# Substitutions in a nanobody against rice glutaredoxin-C6

The starting design is a nanobody modelled against a mostly helical patch near the C-terminus of glutaredoxin-C6 from Oryza sativa subsp. japonica. All structures and binding effects here are computed, not measured.

Target: MALAKAKETVASAPVVVYSKSYCPFCVRVKKLFEQLGATFKAIELDGESDGSELQSALAEWTGQRTVPNVFINGKHIGGCDDTLALNNEGKLVPLLTEAGAIASSAKTTITA

Starting nanobody: EVQLLESGGGEVQPGGSLRLSCAASGFTFNINAMSWYRQAPGKQREWVSVINSRGGTVYAESVKGRFTISRDNAKNTLYLQMSSLRAEDTAVYYCAKLKLGDRSVDLYWGQGTLVTVKP

Predicted starting complex, target first:
């Protein structure tokens, strides 16, 4: 069912972003992760056949219906404002690094 | 209880070097990411660097290339090697680890060690 699928997806990657492709706040969060060199999995709810069921399950599970809906290391982080706040407080990079989403040697090897 | 004790601070001249240490206890050190933060007088605490349990490191842009974070899991000790020090590096330096709540992300942090770079 949608909830079980959502929980499996959240467990599948260090960072999971539930998103809609047209959403500017979703783009902002994805861009922030890209700028930080973080690996993330984005689920575009507007492209999923069960997207509305997934969104309703996320709302029931987390209390948040809105996108972006961000998870790091299985922990519900919140939306765009919540993610930006953690970054501004200097907590986002340590959280991503603990989750294994950022590896400076791997990033350096791939890009420069 | 989580205890973090920083040491190694002192006075240096611009261009100088210092090595900070943090003795950690009260938690399983080797599976936790560890961070350094600093707070200059009258300013907000800012993140400096983090090292994860596998040795992956990330640095704030302001210290990249000058500071090196490292850890010794056998000694439960975190290190910060500081080189090419500048006046703007003057701050109290804190060792920290994440404190994760139900819907919150916070920090355990120590008492700090003062680094003074003379102008």
């Amino acid at each position: 069912m949608a909830l079980a699928k959502a929980k499996e997806t959240v467990a599948s990657a260090p960072v999971v972003v539930y998103s809609k492709s047209y959403c500017p706040f979703c783009v902002r969060v994805k861009k922030l992760f890209e700028q930080l060199g973080a690996t993330f999995k984005a689920i575009e709810l507007d492209g999923e056949s069960d997207g509305s069921e997934l969104q309703s399950a996320l709302a029931e599970w987390t209390g948040q219906r809105t996108v972006p809906n961000v998870f790091i290391n299985g922990k519900h982080i919140g939306g765009c404002d919540d993610t930006l706040a953690l970054n501004n407080e200097g907590k986002l990079v340590p959280l991503l690094t603990e989750a294994g989403a950022i590896a400076s040697s791997a990033k350096t090897t791939i890009t420069a | 209880e989580v205890q973090l004790l920083e040491s190694g601070g002192g006075e240096v001249q611009p261009g100088g070097s210092l090595r900070l240490s943090c003795a950690a206890s009260g938690f399983t050190f080797n599976i936790n990411a560890m961070s350094w933060y600093r707070q200059a007088p009258g300013k907000q605490r800012e993140w400096v660097s983090v090292i994860n349990s596998r040795g992956g490191t990330v640095y704030a842009e302001s210290v990249k290339g000058r500071f090196t974070i490292s850890r010794d899991n056998a000694k439960n000790t975190l290190y910060l090697q500081m080189s090419s020090l500048r006046a703007e590096d003057t701050a109290v330096y804190y060792c920290a680890k994440l404190k994760l709540g139900d819907r919150s992300v916070d920090l355990y942090w120590g008492q700090g060690t003062l680094v003074t770079v003379k102008p």

Numbering is sequential along each chain and follows no antibody scheme. Binder framework residues Y37 and W47 rest against target G90, with W47 also covering target V93 and P94. Binder A33, V50, N52 and L98 line the target helix from P94 to E98, while CDR2 reaches target I102 and S104. In CDR3, the backbone hydrogen-bonds to target K75, V105 sits against target K75, L86 and K91, and D106 forms a salt bridge with that K91.

Each mutant is built from and compared with the baseline, meaning the best design so far. All substitutions are in the binder.

## S35W/N52Q/R103T

Compared with the starting baseline, S35W/N52Q/R103T produces much looser predicted binding. In the baseline, S35 grazes target P94, N52 hydrogen-bonds to the target T97 backbone, and R103 bonds to target T62 and H76. The mutant cannot be placed reliably, so its contacts are unknown. Tryptophan may crowd the helix, but either other substitution could also contribute.

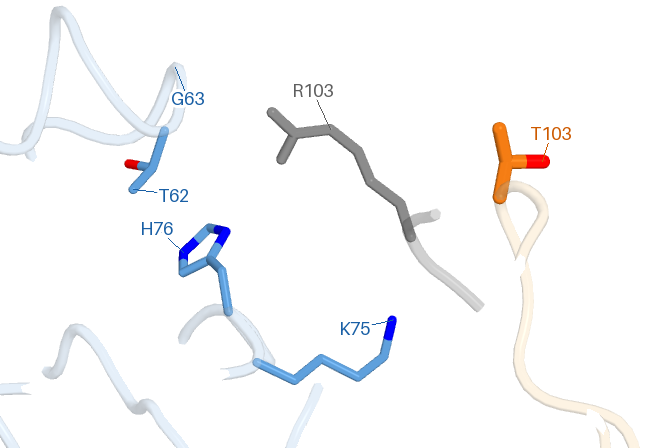
R103T overlaid on the baseline pose near target T62, K75 and H76, with the old side chain gray, the new one orange and target residues blue. Dashes in these pictures mark polar contacts in a single prediction; a bond that most other predictions lack is treated as absent in the text.

## T57H

T57H is predicted to be affinity-enhancing. Threonine hydrogen-bonds to target S104, whereas histidine makes a backbone-to-backbone bond with target S105. Binder A33 also gains a backbone hydrogen bond to target E98. Since the new bonds use the binder's main chain, the benefit may come from how the loops settle. T57H joins the baseline.

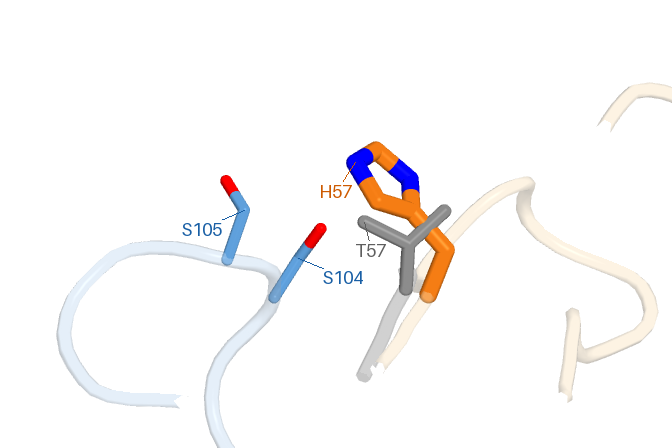
T57H beside target S104 and S105.

## A33S/D102S/V105I

Consider A33S/D102S/V105I: predicted affinity falls far below the baseline. S33 still touches target E98 but loses the backbone bond, and S102 gives up the backbone bond to target K75. I105 keeps its hydrogen bond to target K91 but stops packing against it. The cost may be spread across CDR1 and CDR3.

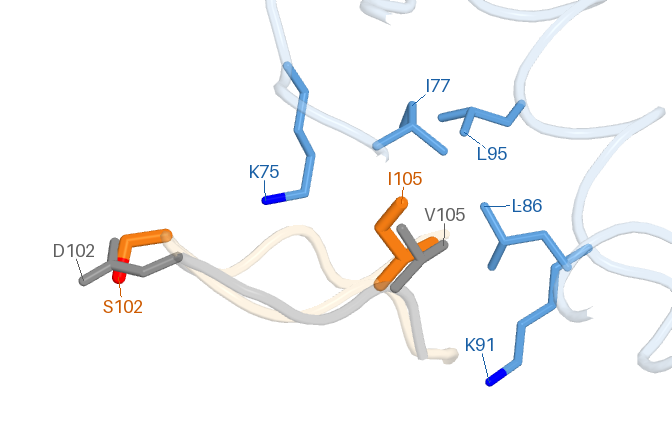
V105I and D102S with target K75, L86 and K91.

## A33K/N52D/Y59V

A33K/N52D/Y59V gives much looser computed binding than the baseline. No dependable pose emerges. Lysine might seem a good partner for target E98, but it probably needs more room than the alanine packed there. Aspartate lacks the amide donor that N52 can offer the target T97 backbone, while binder Y59 has no stable contact to lose.

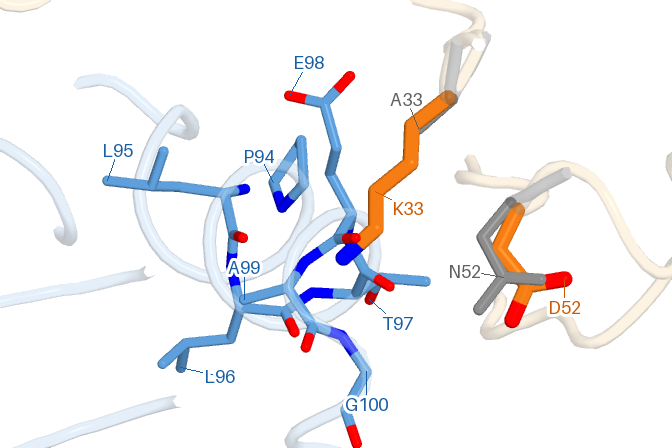
A33K and N52D overlaid on the baseline pose near target P94, T97 and E98.

## A33S/H57T/K99V

The prediction for A33S/H57T/K99V is affinity-reducing. S33 again loses the backbone bond to target E98, and restoring threonine at 57 trades the bond to target S105 for a glancing contact with target T108. Binder position 99 has no lasting contact either way. V58 gains packing against target T97, apparently too little to compensate.

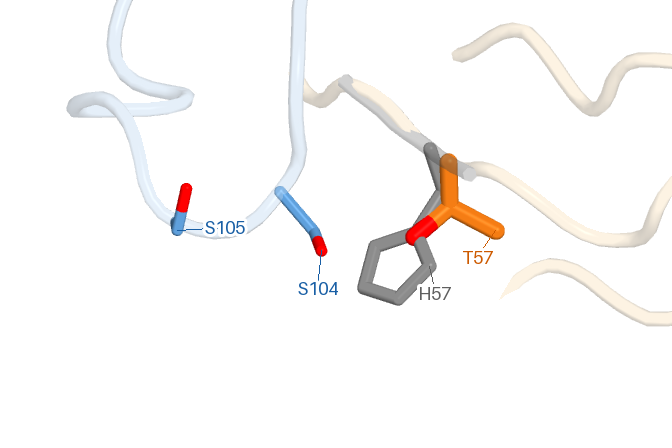
H57T beside target S104 and S105.

## G101T

With G101T, modelled affinity is lowered relative to the baseline. Glycine's backbone hydrogen-bonds to target K75, which threonine only brushes. Binder D102 and A33 also lose their backbone bonds to target K75 and E98, respectively, although V105 picks up target L95. A β-branched side chain may distort the turn that presents the CDR3 backbone to the lysine.

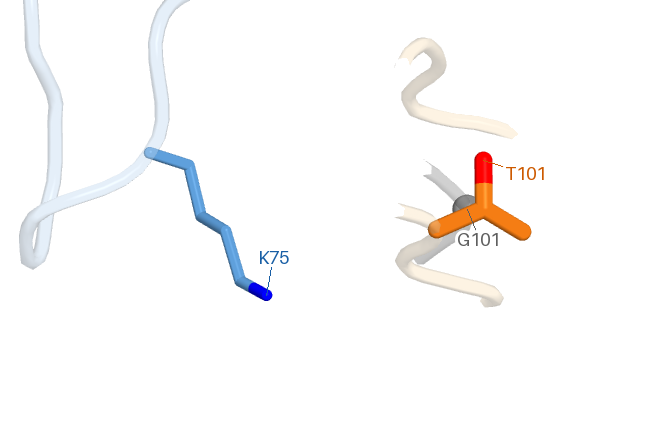
G101T next to target K75.

## G56E/Y59F/G101A

Against the baseline, G56E/Y59F/G101A produces tighter predicted binding. A101 keeps the backbone bond to target K75 that threonine loses. E56 skims target T97, G100, I102 and S104, where glycine skims only the first, and neither aromatic residue at 59 holds a steady contact. These contacts do not clearly explain the gain. All three substitutions carry forward.

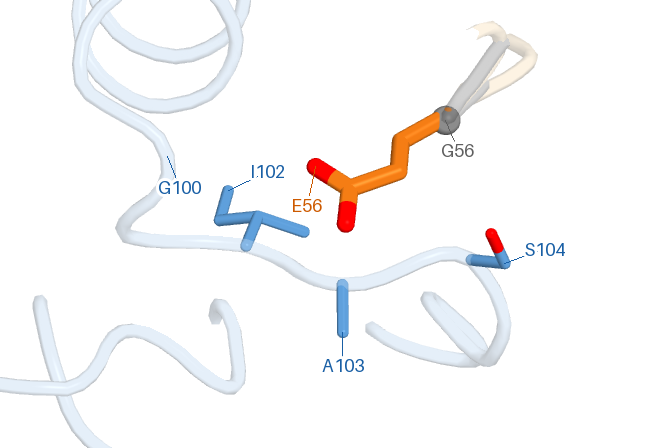
G56E near target G100, I102, A103 and S104.

## N32R

N32R comes out as roughly affinity-neutral in the prediction. Asparagine hardly reaches target E98, while arginine forms a salt bridge with it. The cost of desolvating the charges and ordering a long side chain may cancel the attraction, as often happens at protein surfaces. The baseline keeps N32.

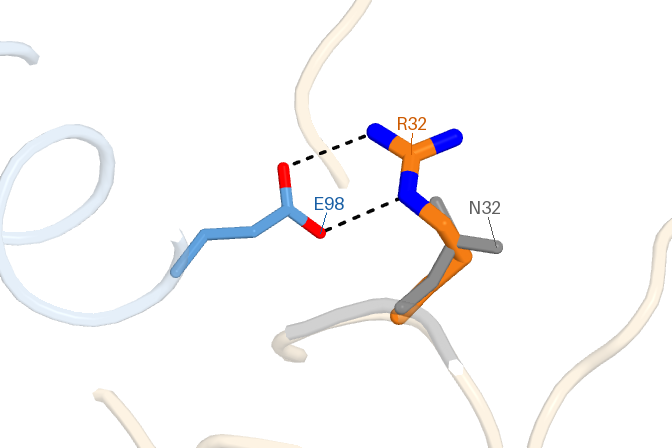
N32R beside target E98.

## A33V

Take A33V: expected affinity drops far below the baseline. Alanine packs against target E98 and bonds to it through the backbone, but the valine mutant has no trustworthy pose. This substitution stands alone, so the loss belongs to position 33. Branching so close to the main chain probably keeps CDR1 from seating against the helix.

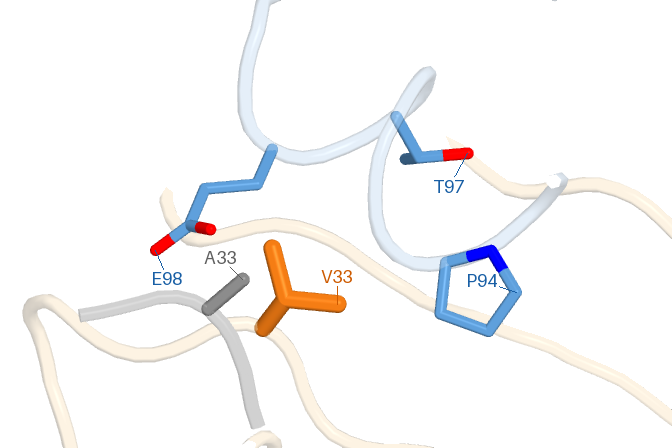
A33V with target P94, T97 and E98.

## N30S/E56V/D102R

N30S/E56V/D102R yields tighter modelled binding than the baseline. V56 replaces glutamate's glancing contacts with packing against target I102, a sensible hydrophobic pairing. D102 only grazes target K75 in this baseline, whereas R102 makes a backbone bond to it, suggesting an effect on loop shape. Binder position 30 has no steady contact before or after. No single substitution can take the credit, and all three enter the baseline.

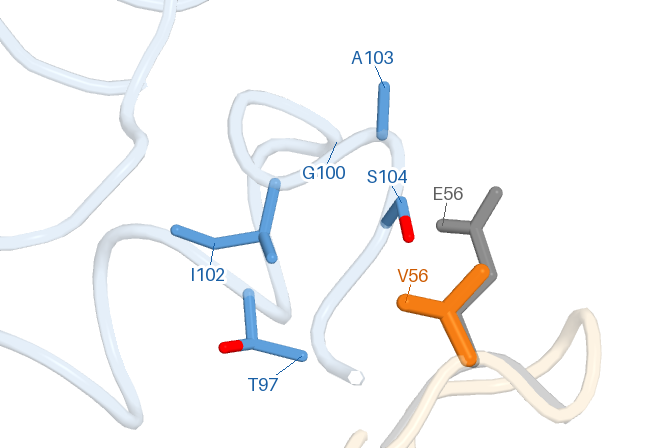
E56V near target T97, I102 and S104.

## A33R/V50Q/A101P

A33R/V50Q/A101P is computed to be strongly affinity-reducing. Without a reliable mutant pose, the baseline contacts are the only guide. Arginine may crowd target E98, glutamine puts a polar group where V50 packs against target P94 and T97, and proline constrains a backbone that bonds to target K75.

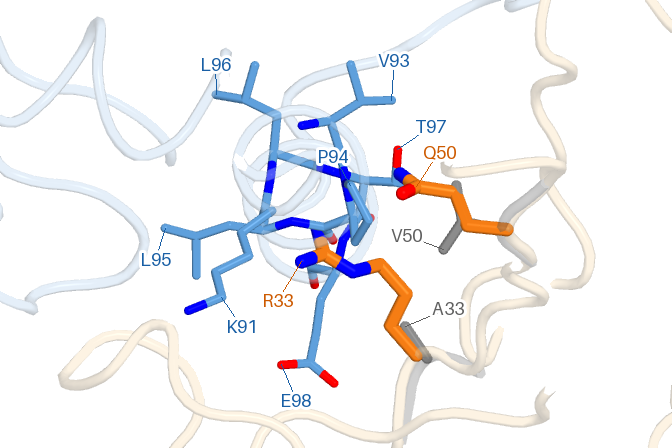
V50Q and A33R overlaid on the baseline pose near target P94, T97 and E98.

## V58Y/L100F/V105I

For V58Y/L100F/V105I, predicted affinity is sharply lowered. Y58 leaves valine's partner, target V93, to pack against target T97 and I102 and bond to the target backbone at I102 and A103. F100 and I105 both exchange packing against target K75 for target L95, and R102 loses its bond to the same lysine. Loosening CDR3's hold there plausibly outweighs the new tyrosine contacts.

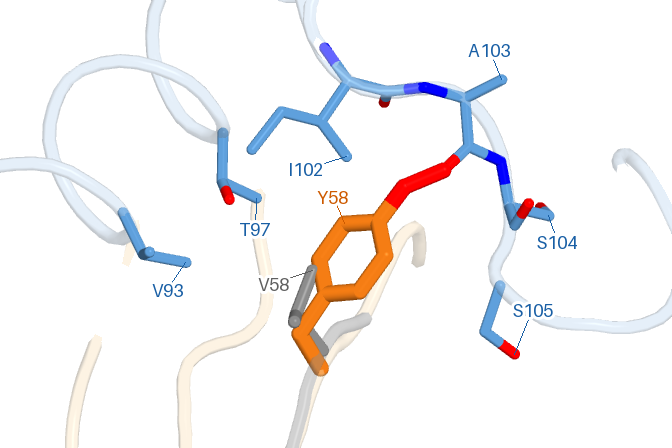
V58Y among target V93, T97, I102 and A103.

## A33S/A101G/V105I

Compared with the baseline, A33S/A101G/V105I produces looser predicted binding. S33 bonds to target E98 through its side chain, replacing alanine's backbone bond. G101 keeps the bond to target K75, and I105 retains valine's contacts with target K75, L86 and K91. With so little changed, the contacts leave the loss largely unexplained.

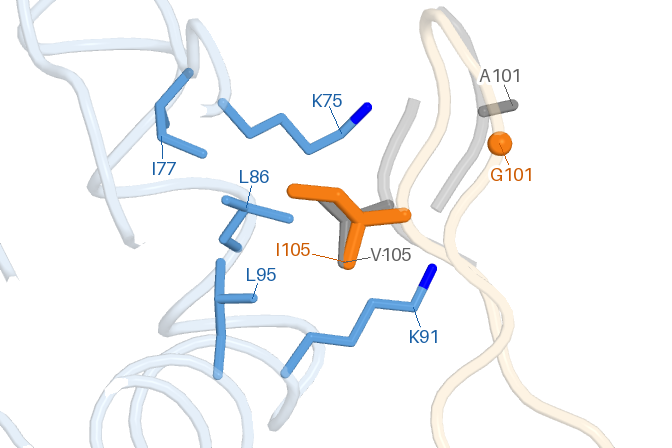
V105I and A101G with target K75, L86 and K91.

## A33E

The computed verdict on A33E is affinity-reducing. Where alanine contacts target E98, glutamate spreads across target P94, T97 and E98 and bonds to the latter's backbone, but it also brings like charges together. The pose shifts, adding H57 packing against target S104 and V105 against target L95. Repulsion and displacement probably outweigh that extra contact.

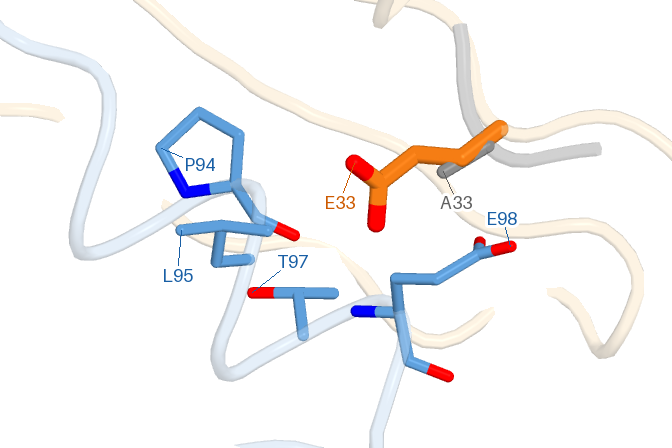
A33E facing target P94, T97 and E98.

## N32Y/S35Y/N52D

Consider N32Y/S35Y/N52D: modelled affinity is greatly lowered from the baseline. Y35 presses against target V93, P94 and T97, where serine barely reaches the helix. Y32 loses a faint contact with target E98, and D52 loses asparagine's hold on target T97. In the shifted pose, A33 leaves target E98 and W47 leaves target G90, despite new CDR3 packing against target P94 and L95. The tyrosine at 35 may act as a wedge.

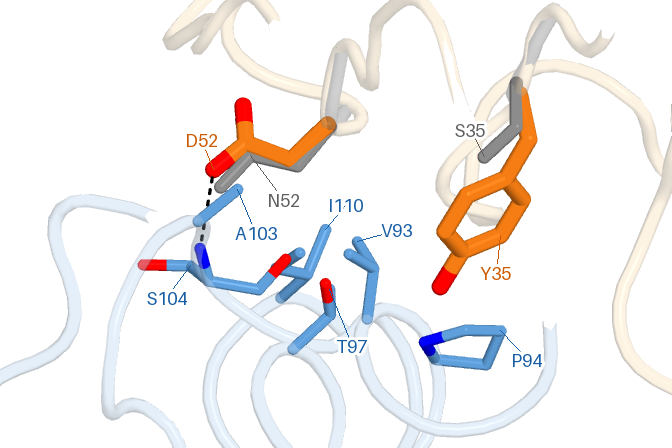
S35Y and N52D near target V93, P94, T97 and A103, with the baseline binder overlaid on the new pose.

## A33Y/A101D/V105E

A33Y/A101D/V105E leads to far looser expected binding than the baseline. The mutant has no convincing placement. Acidic residues near target K75 and K91 look complementary, but the baseline engages those lysines through the A101 and V105 backbones, and valine also covers hydrophobic target L86. A carboxylate may suit that spot poorly, and tyrosine may be too bulky beside target E98.

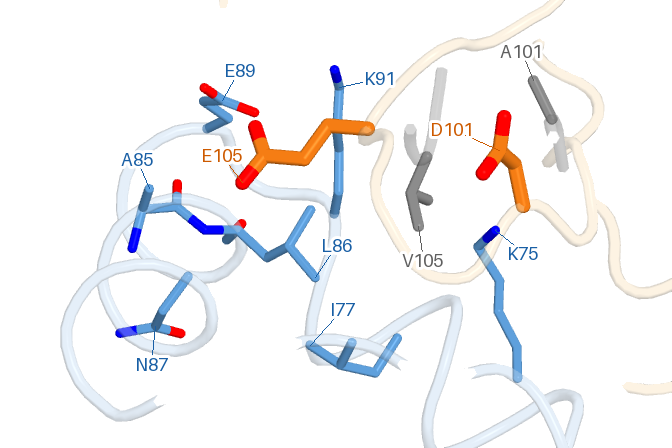
V105E and A101D overlaid on the baseline pose near target K75, L86 and K91.

## V50W/S104Y/D106Q

V50W/S104Y/D106Q is predicted to be severely affinity-reducing. Its pose is too uncertain to read contacts from. Tryptophan probably overfills the space V50 occupies against target P94 and T97. Glutamine removes the charge behind D106's salt bridge with target K91, and tyrosine could disturb binder S104's backbone bond to target K75.

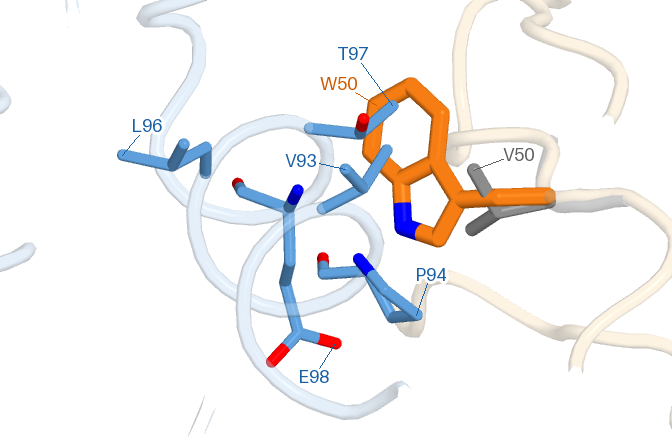
V50W overlaid on the baseline pose near target V93, P94 and T97.

## R102K/R103K/L107Y

With R102K/R103K/L107Y, computed affinity falls steeply from the baseline. Beforehand, R102 bonds to target K75 through its backbone, R103 just brushes that lysine, and L107 lies against target K91. The mutant yields no reliable pose. Both lysine substitutions preserve charge, which makes the larger tyrosine a suspect, but nothing isolates it.

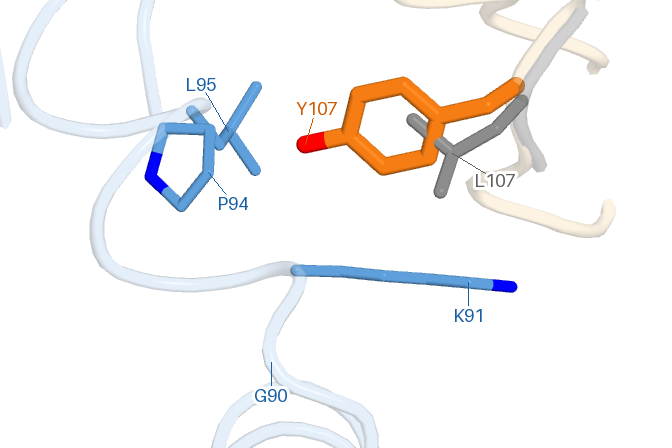
L107Y overlaid on the baseline pose near target G90, K91, P94 and L95.

## The best design and what the target wants

The best design in the series carries N30S/G56V/T57H/Y59F/G101A/D102R. It is predicted to bind far better than the start, and its interface is modelled with confidence.

Final nanobody: EVQLLESGGGEVQPGGSLRLSCAASGFTFSINAMSWYRQAPGKQREWVSVINSRGVHVFAESVKGRFTISRDNAKNTLYLQMSSLRAEDTAVYYCAKLKLARRSVDLYWGQGTLVTVKP

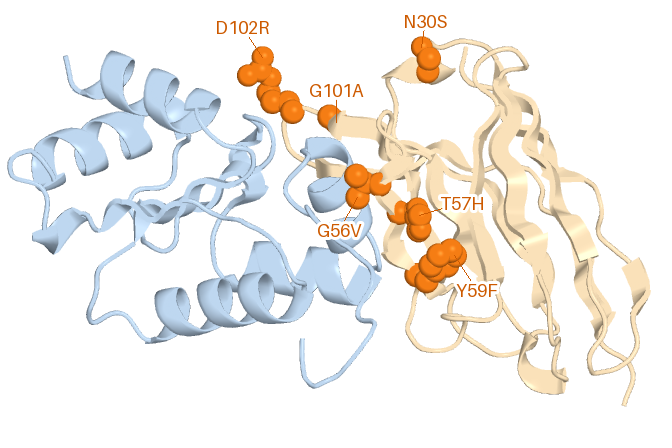
The whole final complex, with the target pale blue, the binder pale orange and side chains that differ from the start as orange spheres.

Along target G90 to E98, the predictions favor a close fit from binder Y37, W47, V50 and L98, with the N52 amide bonding to the target T97 backbone. Alanine is preferred at binder position 33, where valine and glutamate each lower predicted affinity alone and every combination replacing it also loses. Toward the target's C-terminus, H57 is favored on its own evidence, while hydrophobic V56 against target I102 is supported only as part of a group.

In CDR3, the predictions favor a loop that offers the backbones of A101, R102 and S104 to target K75. Aliphatic L100, V105 and L107 supply the packing around target K75, L86 and K91, and acidic D106 pairs with that K91.

The predictions argue against β-branched residues at binder positions 33 and 101. Less directly, since the evidence comes from combined mutants, they disfavor bulk at 35 and 50 and replacement of N52, V105 or D106. Above all, they favor keeping the backbone bonds to target K75 and E98 over adding side-chain contacts at their expense.